# Side-chain changes in a nanobody against a DUF503 protein

The surface covered by the nanobody was a patch of β-strands and neighbouring loops on a DUF503 domain-containing protein from Bacillota. It presented exposed leucines, a proline and a histidine, bordered by polar and charged side chains.

Target sequence: MKHRLGLLSLELHFPLAHSLKDKRAIVKSLIAKIRGRFNVSVAEVGHQEVWQRARIVIAVVSGNALEVEKTFAAITNFVESALAEGTILDATEELF

Starting nanobody (VHH, 123 residues): QVQLVESGGGLVQAGGSLRLSCAASGAISSLAGMTWFRQAPGKEREFVAAVYIRRGTTTYLPSVKGRFTISRDNAKNTVYLQMSSLKPEDTAVYYCGGLPYEGGGPGNGDYYWGQGTQVTVSS

Here is the predicted structure of the unmutated complex.
Amino acid sequence: MKHRLGLLSLELHFPLAHSLKDKRAIVKSLIAKIRGRFNVSVAEVGHQEVWQRARIVIAVVSGNALEVEKTFAAITNFVESALAEGTILDATEELF
Amino acid sequence: QVQLVESGGGLVQAGGSLRLSCAASGAISSLAGMTWFRQAPGKEREFVAAVYIRRGTTTYLPSVKGRFTISRDNAKNTVYLQMSSLKPEDTAVYYCGGLPYEGGGPGNGDYYWGQGTQVTVSS
């Protein structure tokens, strides 16, 4: 049996954010929802001072790569449905 | 360096239609999306619509959703804003914006900007 560590990086854009406070509220809420639905670690890692951008990274450990991939697909789909006024610019995955 | 040139603005009666165009040139492969913003006199520049290149998604200001359609012609590196059911409150200078993939465009903004095209909707 081989364990796998996965990282999913999501690059986000919020074209309707009117302030840094608005963007941070959206990102905080999204991170909380991801933590509530998935057994993962998640953090905002980029664009913290930009009103319309955020980068978040999600980490997961599993007993196999298929479960990592399924989890990341589910998270990506969830984020797309949860973002009413935002979008994913790019999603990248790394396996270790 | 990205250059953006808008066209298609003008005077139109309420209920009418216009199509705006934005031709992009230069380092266009560095763009994650192309956008339209507008600025009415005395107001801040406001987001109108975006099309995102890698995922092909679109996003709209709620007050224009269903009336405006953003589209892209890959062969011409041109983005369009089809505007219909125009209202006097749509009167503004419309700016094309290029969203850089790596963050920050020239200067202090997140976007490359065109020079703008005036849209005036009379009642």

All structures were modelled, and every effect on binding was predicted from them rather than measured. Numbering is sequential along each chain and follows no antibody scheme.

In the starting model, binder Tyr52 (CDR2) and Leu99 (CDR3) both lay against target His13 and Leu89. Binder framework residues Phe47, Thr59 and Pro62 covered the target loop containing Pro15 and Leu16. Binder Arg54 and Arg55 formed salt bridges with target Asp90 and Glu80, respectively. This nanobody was the first running best, and each design was built on the running best of the moment.

## Design 1: R55I

R55I, in CDR2, seemed to leave predicted affinity intact. Binder Arg55 had paired with target Glu80 and rested against target Ile88, hydrogen bonding to its backbone. Isoleucine only grazed target Thr87 and Ile88, while binder Tyr111 gained packing against target Gln52. The arginine's polar contacts were perhaps worth little, as is common where water competes for them. The change was not kept.

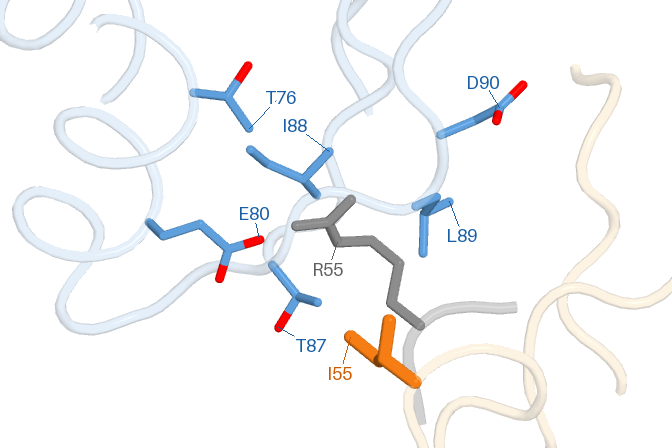
R55I, with the old side chain in gray, the new one in orange, and target residues including Glu80, Thr87 and Ile88 in blue. Here and below, any dashes link polar atoms that lie close in one sampled model; a bond that most other predictions lack is treated as absent in the text.

## Design 2: L99S

The predicted effect of L99S on affinity was severely detrimental. Binder Leu99 had packed against target His13 and Leu89, and with serine the nanobody could not be placed reliably. A small hydroxyl side chain would probably leave that patch poorly covered, removing hydrophobic contact next to binder Tyr52. Leucine stayed.

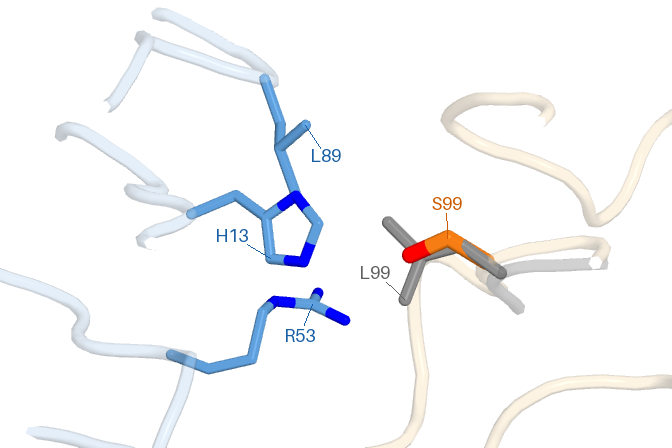
L99S beside target His13, Arg53 and Leu89.

## Design 3: Y52F, D110H and Y111P

Y52F, D110H and Y111P were evaluated together, and this binder was predicted to bind far more weakly than the running best. Binder Tyr52 had hydrogen bonded to target His13 and packed against target His13, Thr87 and Leu89. In CDR3, Asp110 had brushed target Val50, and Tyr111 had hydrogen bonded to target His13 and Gln52.

No dependable pose emerged. Both tyrosine partners of target His13 were gone, and proline may also have distorted CDR3, but these causes could not be separated. None of the changes was kept.

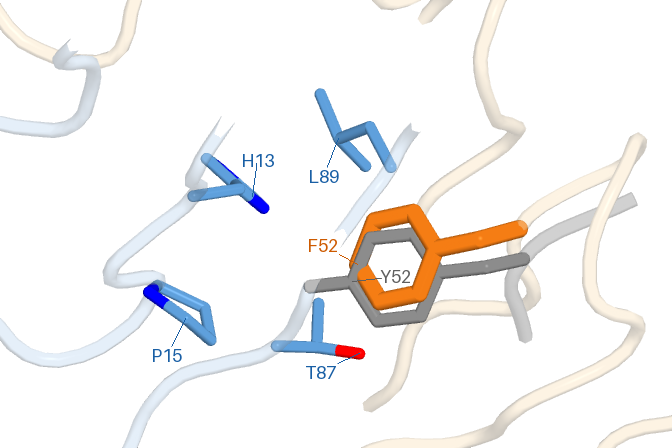
Y52F among target His13, Pro15, Thr87 and Leu89.

## Design 4: Y111K

Per the model, binding after Y111K moved neither up nor down relative to the running best. The hydrogen bonds from binder Tyr111 to target His13 and Gln52 disappeared, and lysine found no lasting partner. Those bonds therefore appeared dispensable, making their loss alone an unlikely explanation for design 3. Tyrosine was retained.

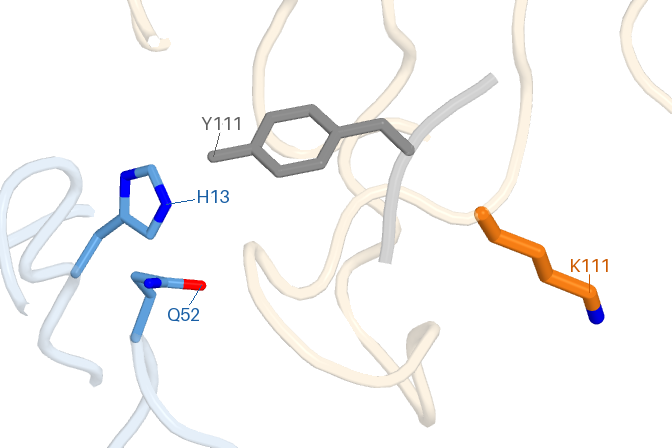
Y111K near target His13 and Gln52.

## Design 5: Y101L

Judged against the running best, Y101L conferred essentially no change in predicted binding. In CDR3, Tyr101 had packed against and hydrogen bonded to target Asp90. Leucine gave up both contacts but preserved the backbone hydrogen bond to target Arg53, which does not require a tyrosine. The ring and hydroxyl apparently added little, and the running best stood.

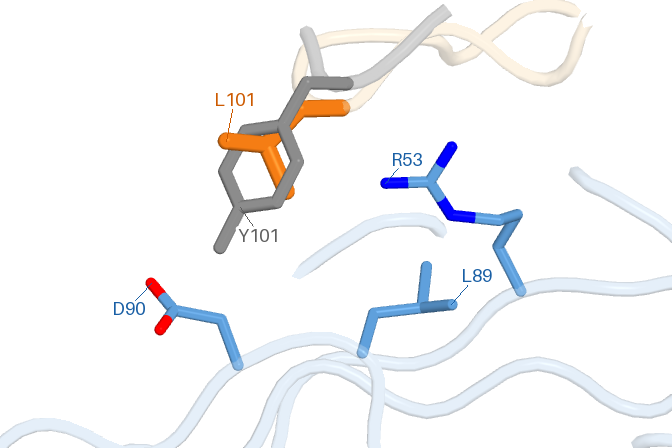
Y101L with target Arg53, Leu89 and Asp90.

## Design 6: Y52D

For the binder carrying Y52D, modelled association with the target was disfavored relative to the running best. Aspartate still met target Leu89 but lost the tyrosine's contacts with target His13 and Thr87. Packing also lapsed between binder Arg55 and target Ile88, and between binder Thr59 and target Pro15. Binder Tyr111 settled against target His13 and lost its hydrogen bond to target Gln52.

A short carboxylate probably could not cover this partly nonpolar surface as the ring had. The change was dropped.

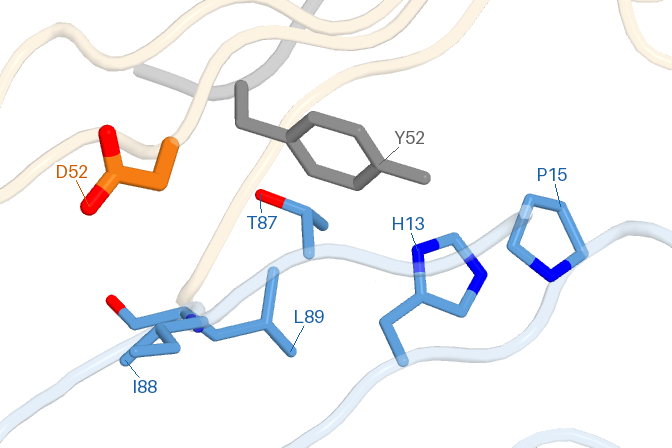
Y52D facing target His13, Pro15, Thr87, Ile88 and Leu89.

## Design 7: R54E and G103S

R54E with G103S seemed to leave computed affinity about where it was. In CDR2, Arg54 had formed a salt bridge with target Asp90, whereas glutamate only skimmed target Leu89. In CDR3, Gly103 had lightly touched target Arg53, and serine added equally faint contacts with target His47 and Val50. Binder Thr59 gained packing against target Glu85, while binder Tyr101 lost its packing against target Asp90.

Tolerance of a charge reversal suggested that the salt bridge mattered little, although compensation was possible. Neither change was carried forward.

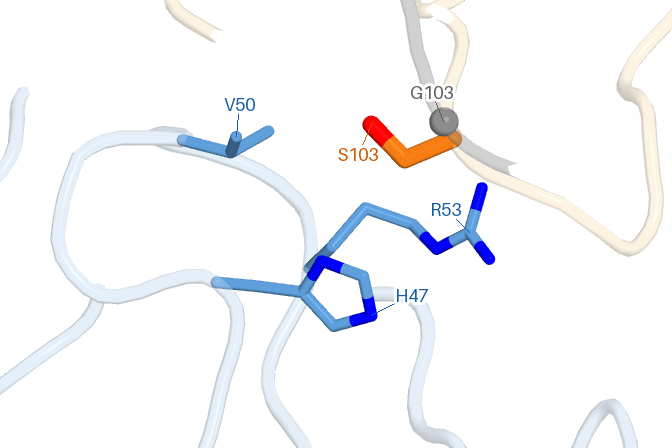
G103S near target His47, Val50 and Arg53.

## Design 8: G33A, P106R and D110F

The expected effect of G33A, P106R and D110F on affinity was beneficial. Binder position 33, in CDR1, made no persistent target contact before or after. In CDR3, Arg106 just reached target Glu49, where proline had made no stable contact, and Phe110 lost the aspartate's light touch on target Val50.

A backbone-to-backbone hydrogen bond appeared between binder Gly107 and target Trp51. CDR3 may thus have fitted this target loop better, although no single change could be credited. All three entered the new running best.

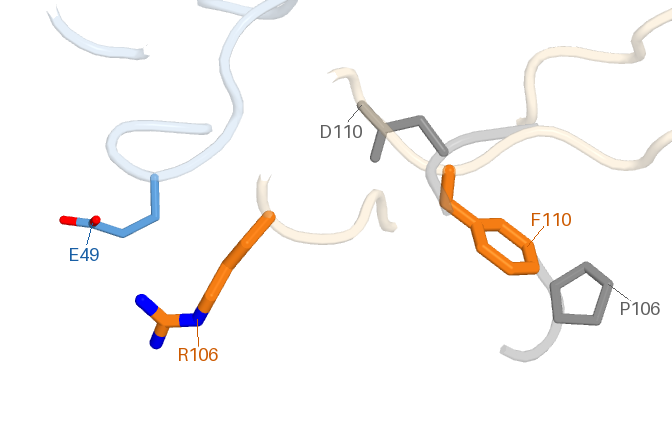
P106R and D110F with target Glu49, the old binder laid onto the new pose.

## Design 9: Y52R, L99F and G105F

On evaluation, the binder with Y52R, L99F and G105F was predicted to bind much more weakly than the running best. Binder Tyr52 and Leu99 had shared target His13 and Leu89, while Gly105 in CDR3 had grazed target Glu49 and Val50. The variant had no trustworthy pose from which to read contacts. A positive charge over the shared patch, or crowding by either phenylalanine, could have been responsible. The design was set aside.

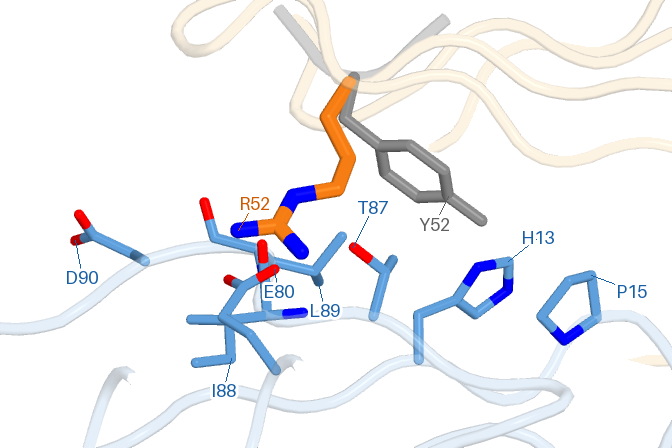
Y52R, with the variant laid onto the earlier design's pose, near target residues including His13, Thr87 and Leu89.

## Design 10: Y52Q, L99H and N108S

After Y52Q, L99H and N108S, modelled binding moved sharply downward from the running best. Binder Tyr52 and Leu99 were again replaced, this time along with CDR3 Asn108, which had lain against target Trp51 and Gln52. The complex could not be modelled with confidence. More polar side chains over target Leu89 were a plausible cause, but the share of each change remained unknown. None was kept.

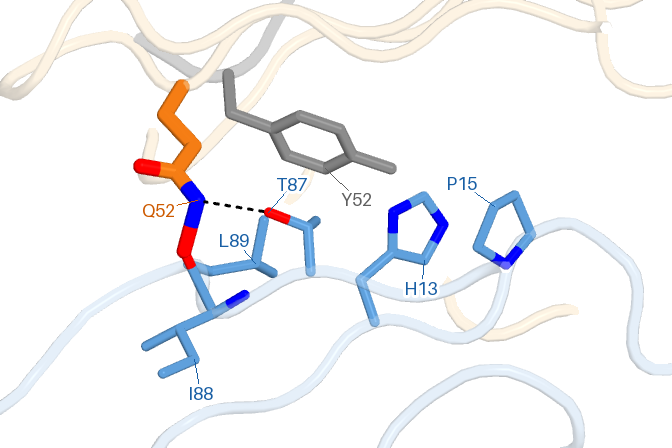
Y52Q with target His13, Pro15, Thr87, Ile88 and Leu89.

## Design 11: Y52E

Compared with the running best, Y52E conferred greatly diminished binding in the prediction. Binder Tyr52 had spanned target His13, Thr87 and Leu89, and glutamate yielded no reliable placement. As with aspartate, the loss followed from this position alone. Both results suggested that a carboxylate, costly to strip of water, was a poor substitute for a broad neutral ring. Tyrosine stayed.

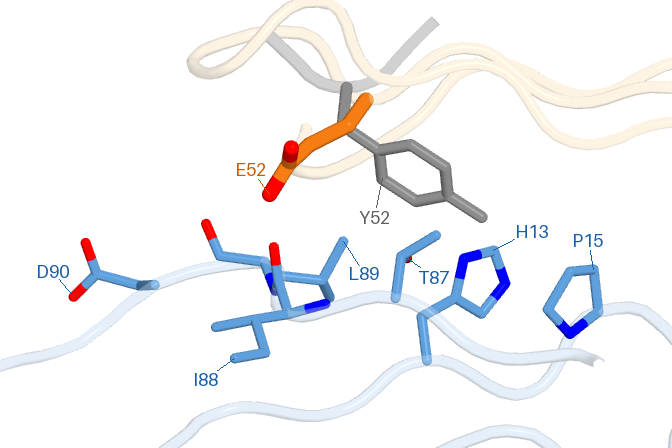
Y52E beside target residues including His13, Pro15, Thr87 and Leu89.

## Design 12: G109N

With G109N in CDR3, predicted association was on par with the running best. Glycine had brushed target Val50, and asparagine held no steady contact. The backbone hydrogen bond between binder Gly107 and target Trp51 also vanished without evident cost, which cautioned against attributing design 8 to that bond alone. The change was not adopted.

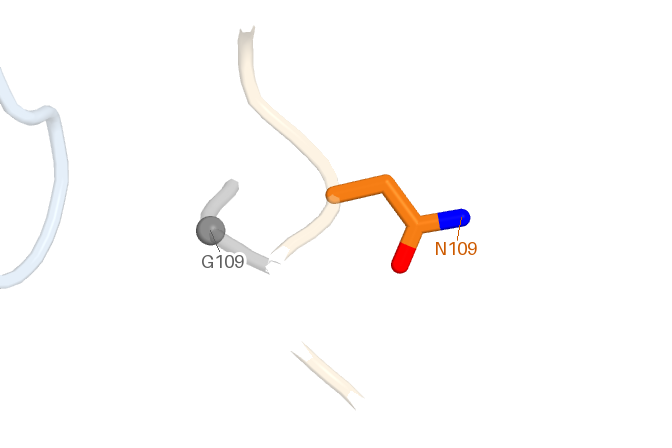
G109N, with the old binder laid onto the new pose and no target residue close enough to be drawn.

## Design 13: T57K and G105D

T57K and G105D together appeared to leave predicted affinity unchanged. In CDR2, Thr57 had only lightly touched target Thr87 in the running best. Lysine formed a salt bridge with target Glu80 and hydrogen bonded to the backbone of target Leu83 and Gly86. Binder Asp105 kept the glycine's faint contacts with target Glu49 and Val50 and added one with target His47.

Meanwhile, binder Tyr101 lost its hydrogen bond and packing with target Asp90. That loss, or an acid placed near target Glu49, may have offset the lysine's gains. Neither change was kept.

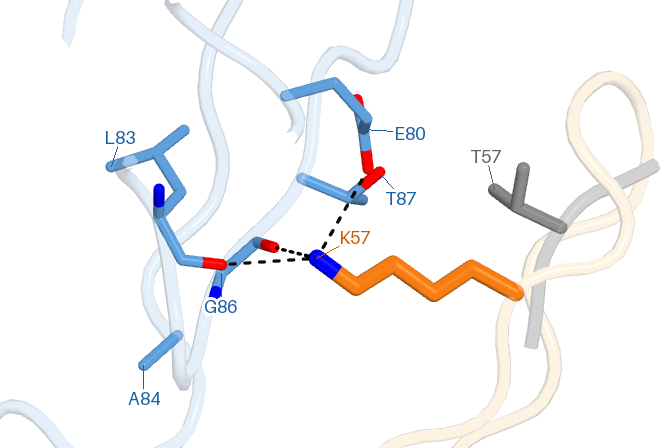
T57K with target Glu80, Leu83, Ala84, Gly86 and Thr87.

## Design 14: A32G and E102Q

The computed effect of A32G and E102Q on affinity was favorable. In CDR1, Ala32 had packed against target Leu89, which glycine scarcely reached. In CDR3, Glu102 had lacked a stable contact, and glutamine just touched target Arg53. These contacts did not explain the gain, and neither change was tried alone. Both were carried into the new running best.

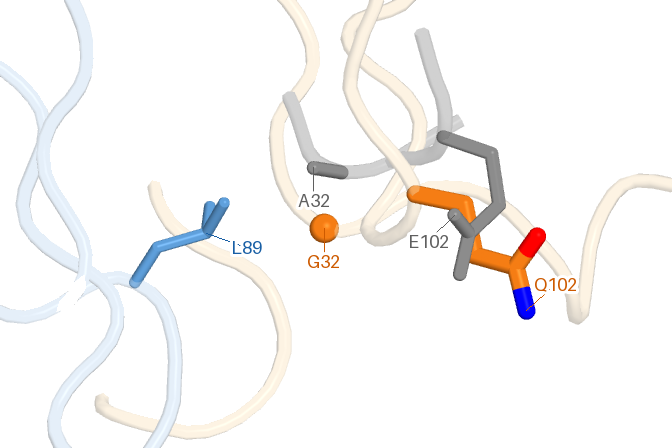
A32G and E102Q with target Leu89.

## Design 15: R54Y

R54Y was evaluated, and this binder was predicted to bind more strongly than the running best. Binder Arg54 had rested against target Asp90 and formed a salt bridge with it. Tyrosine instead packed against target Thr76, on a helix, and the target strand residues Ile88 and Ala91.

Binder Arg55 gained a hydrogen bond to target Asn77 and stopped packing against target Ile88. Hydrogen bonds from binder Thr57 to target Thr87 and from binder Asn108 to target Gln52 were lost. Covering nonpolar surface between helix and strand probably outweighed the forfeited polar contacts. This design became the running best.

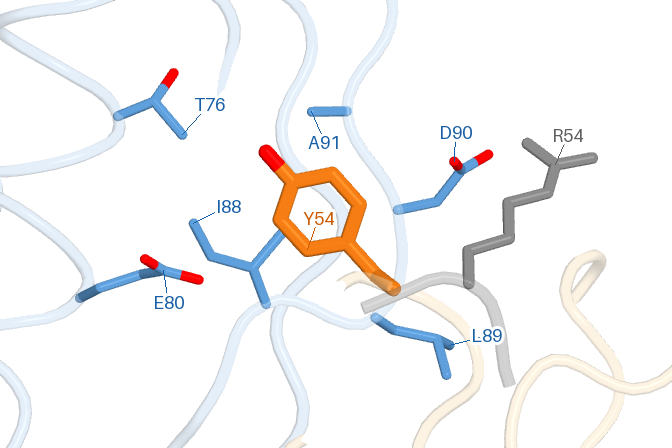
R54Y among target Thr76, Glu80, Ile88, Leu89, Asp90 and Ala91.

## Design 16: G103D

In the model, G103D moved binding neither above nor below the running best. In CDR3, Gly103 had skimmed target His47 and Arg53, and aspartate added only a marginal contact with target Val50. No salt bridge formed with target Arg53. As with serine earlier, the side chain seemed too loosely engaged to matter, and glycine was retained.

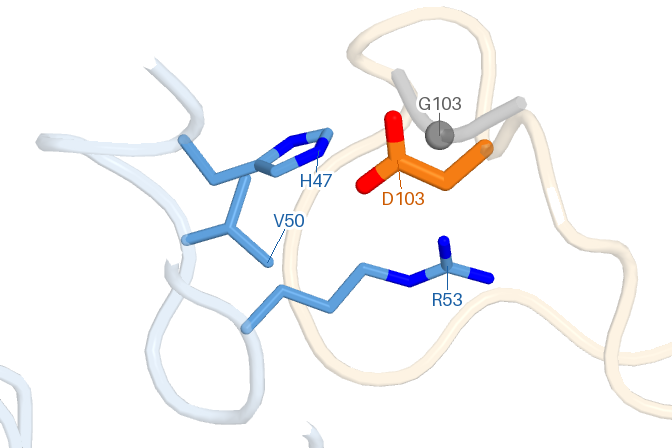
G103D near target His47, Val50 and Arg53.

## Design 17: Y54R and R106P

Judged against the running best, Y54R and R106P conferred much poorer predicted binding. Both restored starting residues. Binder Arg54 regained target Asp90 at the expense of the tyrosine's packing against target Thr76, Ile88 and Ala91. Binder Arg55 returned to target Ile88 and lost its hydrogen bond to target Asn77. Proline removed the salt bridge that binder Arg106 had by then formed with target Glu49.

The drop was larger than the gain from R54Y, hinting that binder Arg106 also contributed, though it was never changed alone. Both reversions were discarded.

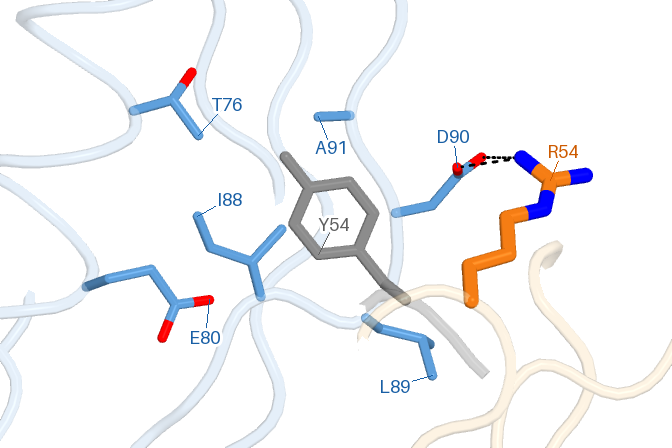
Y54R with target Thr76, Glu80, Ile88, Leu89, Asp90 and Ala91.

## Design 18: Y54V

For the binder carrying Y54V, computed association was less favorable than for the running best. Valine merely grazed target Leu89 and lost the packing against target Thr76, Ile88 and Ala91. Binder Arg55 lost its hydrogen bond to target Asn77, while binder Asn108 regained one to target Gln52. Hydrophobic character apparently did not suffice without the ring's reach, and tyrosine stayed.

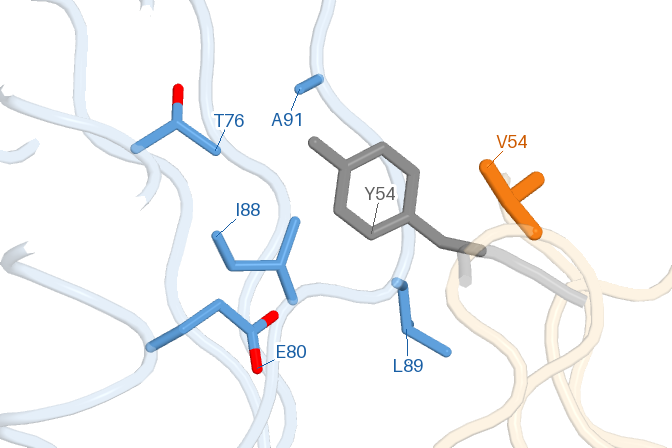
Y54V beside target Thr76, Glu80, Ile88, Leu89 and Ala91.

## The resulting nanobody

Design 15 was the overall best, carrying A32G, G33A, R54Y, E102Q, P106R and D110F. It was predicted to bind far better than the starting nanobody, and its interface was modelled with confidence.

Final sequence: QVQLVESGGGLVQAGGSLRLSCAASGAISSLGAMTWFRQAPGKEREFVAAVYIYRGTTTYLPSVKGRFTISRDNAKNTVYLQMSSLKPEDTAVYYCGGLPYQGGGRGNGFYYWGQGTQVTVSS

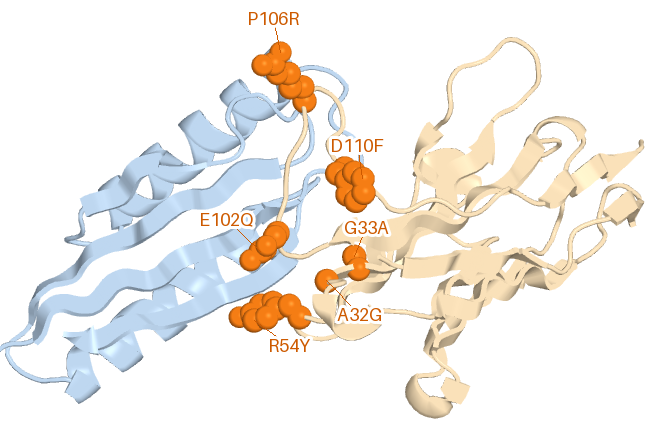
The whole final complex, with the target in pale blue, the binder in pale orange, and side chains that differ from the start as orange spheres.

## What this target wanted from a binder

The predictions favored tyrosine at binder position 52 and leucine at 99, together covering target His13 and Leu89. They also favored a large aromatic side chain at binder position 54, where tyrosine reached target Thr76, Ile88 and Ala91 and outperformed arginine and valine.

Around this core, the favored design laid CDR3 along the target loop containing Glu49 and Trp51, with a salt bridge from binder Arg106 and backbone hydrogen bonds from binder Gly107. Support for that arginine, and for binder Gly32, Ala33, Gln102 and Phe110, came only from combined changes. Binder Phe47 and Pro62 covered target Leu16 but were never varied.

The predictions argued against acids at binder position 52 and serine at 99, and every combination that replaced either residue fared far worse. Substitutions tried at binder positions 55, 57, 101, 103 and 109, and lysine at 111, made little difference even when hydrogen bonds or salt bridges came and went. Overall, the predictions favored preserving and extending close packing over the target's strands above simply adding polar contacts.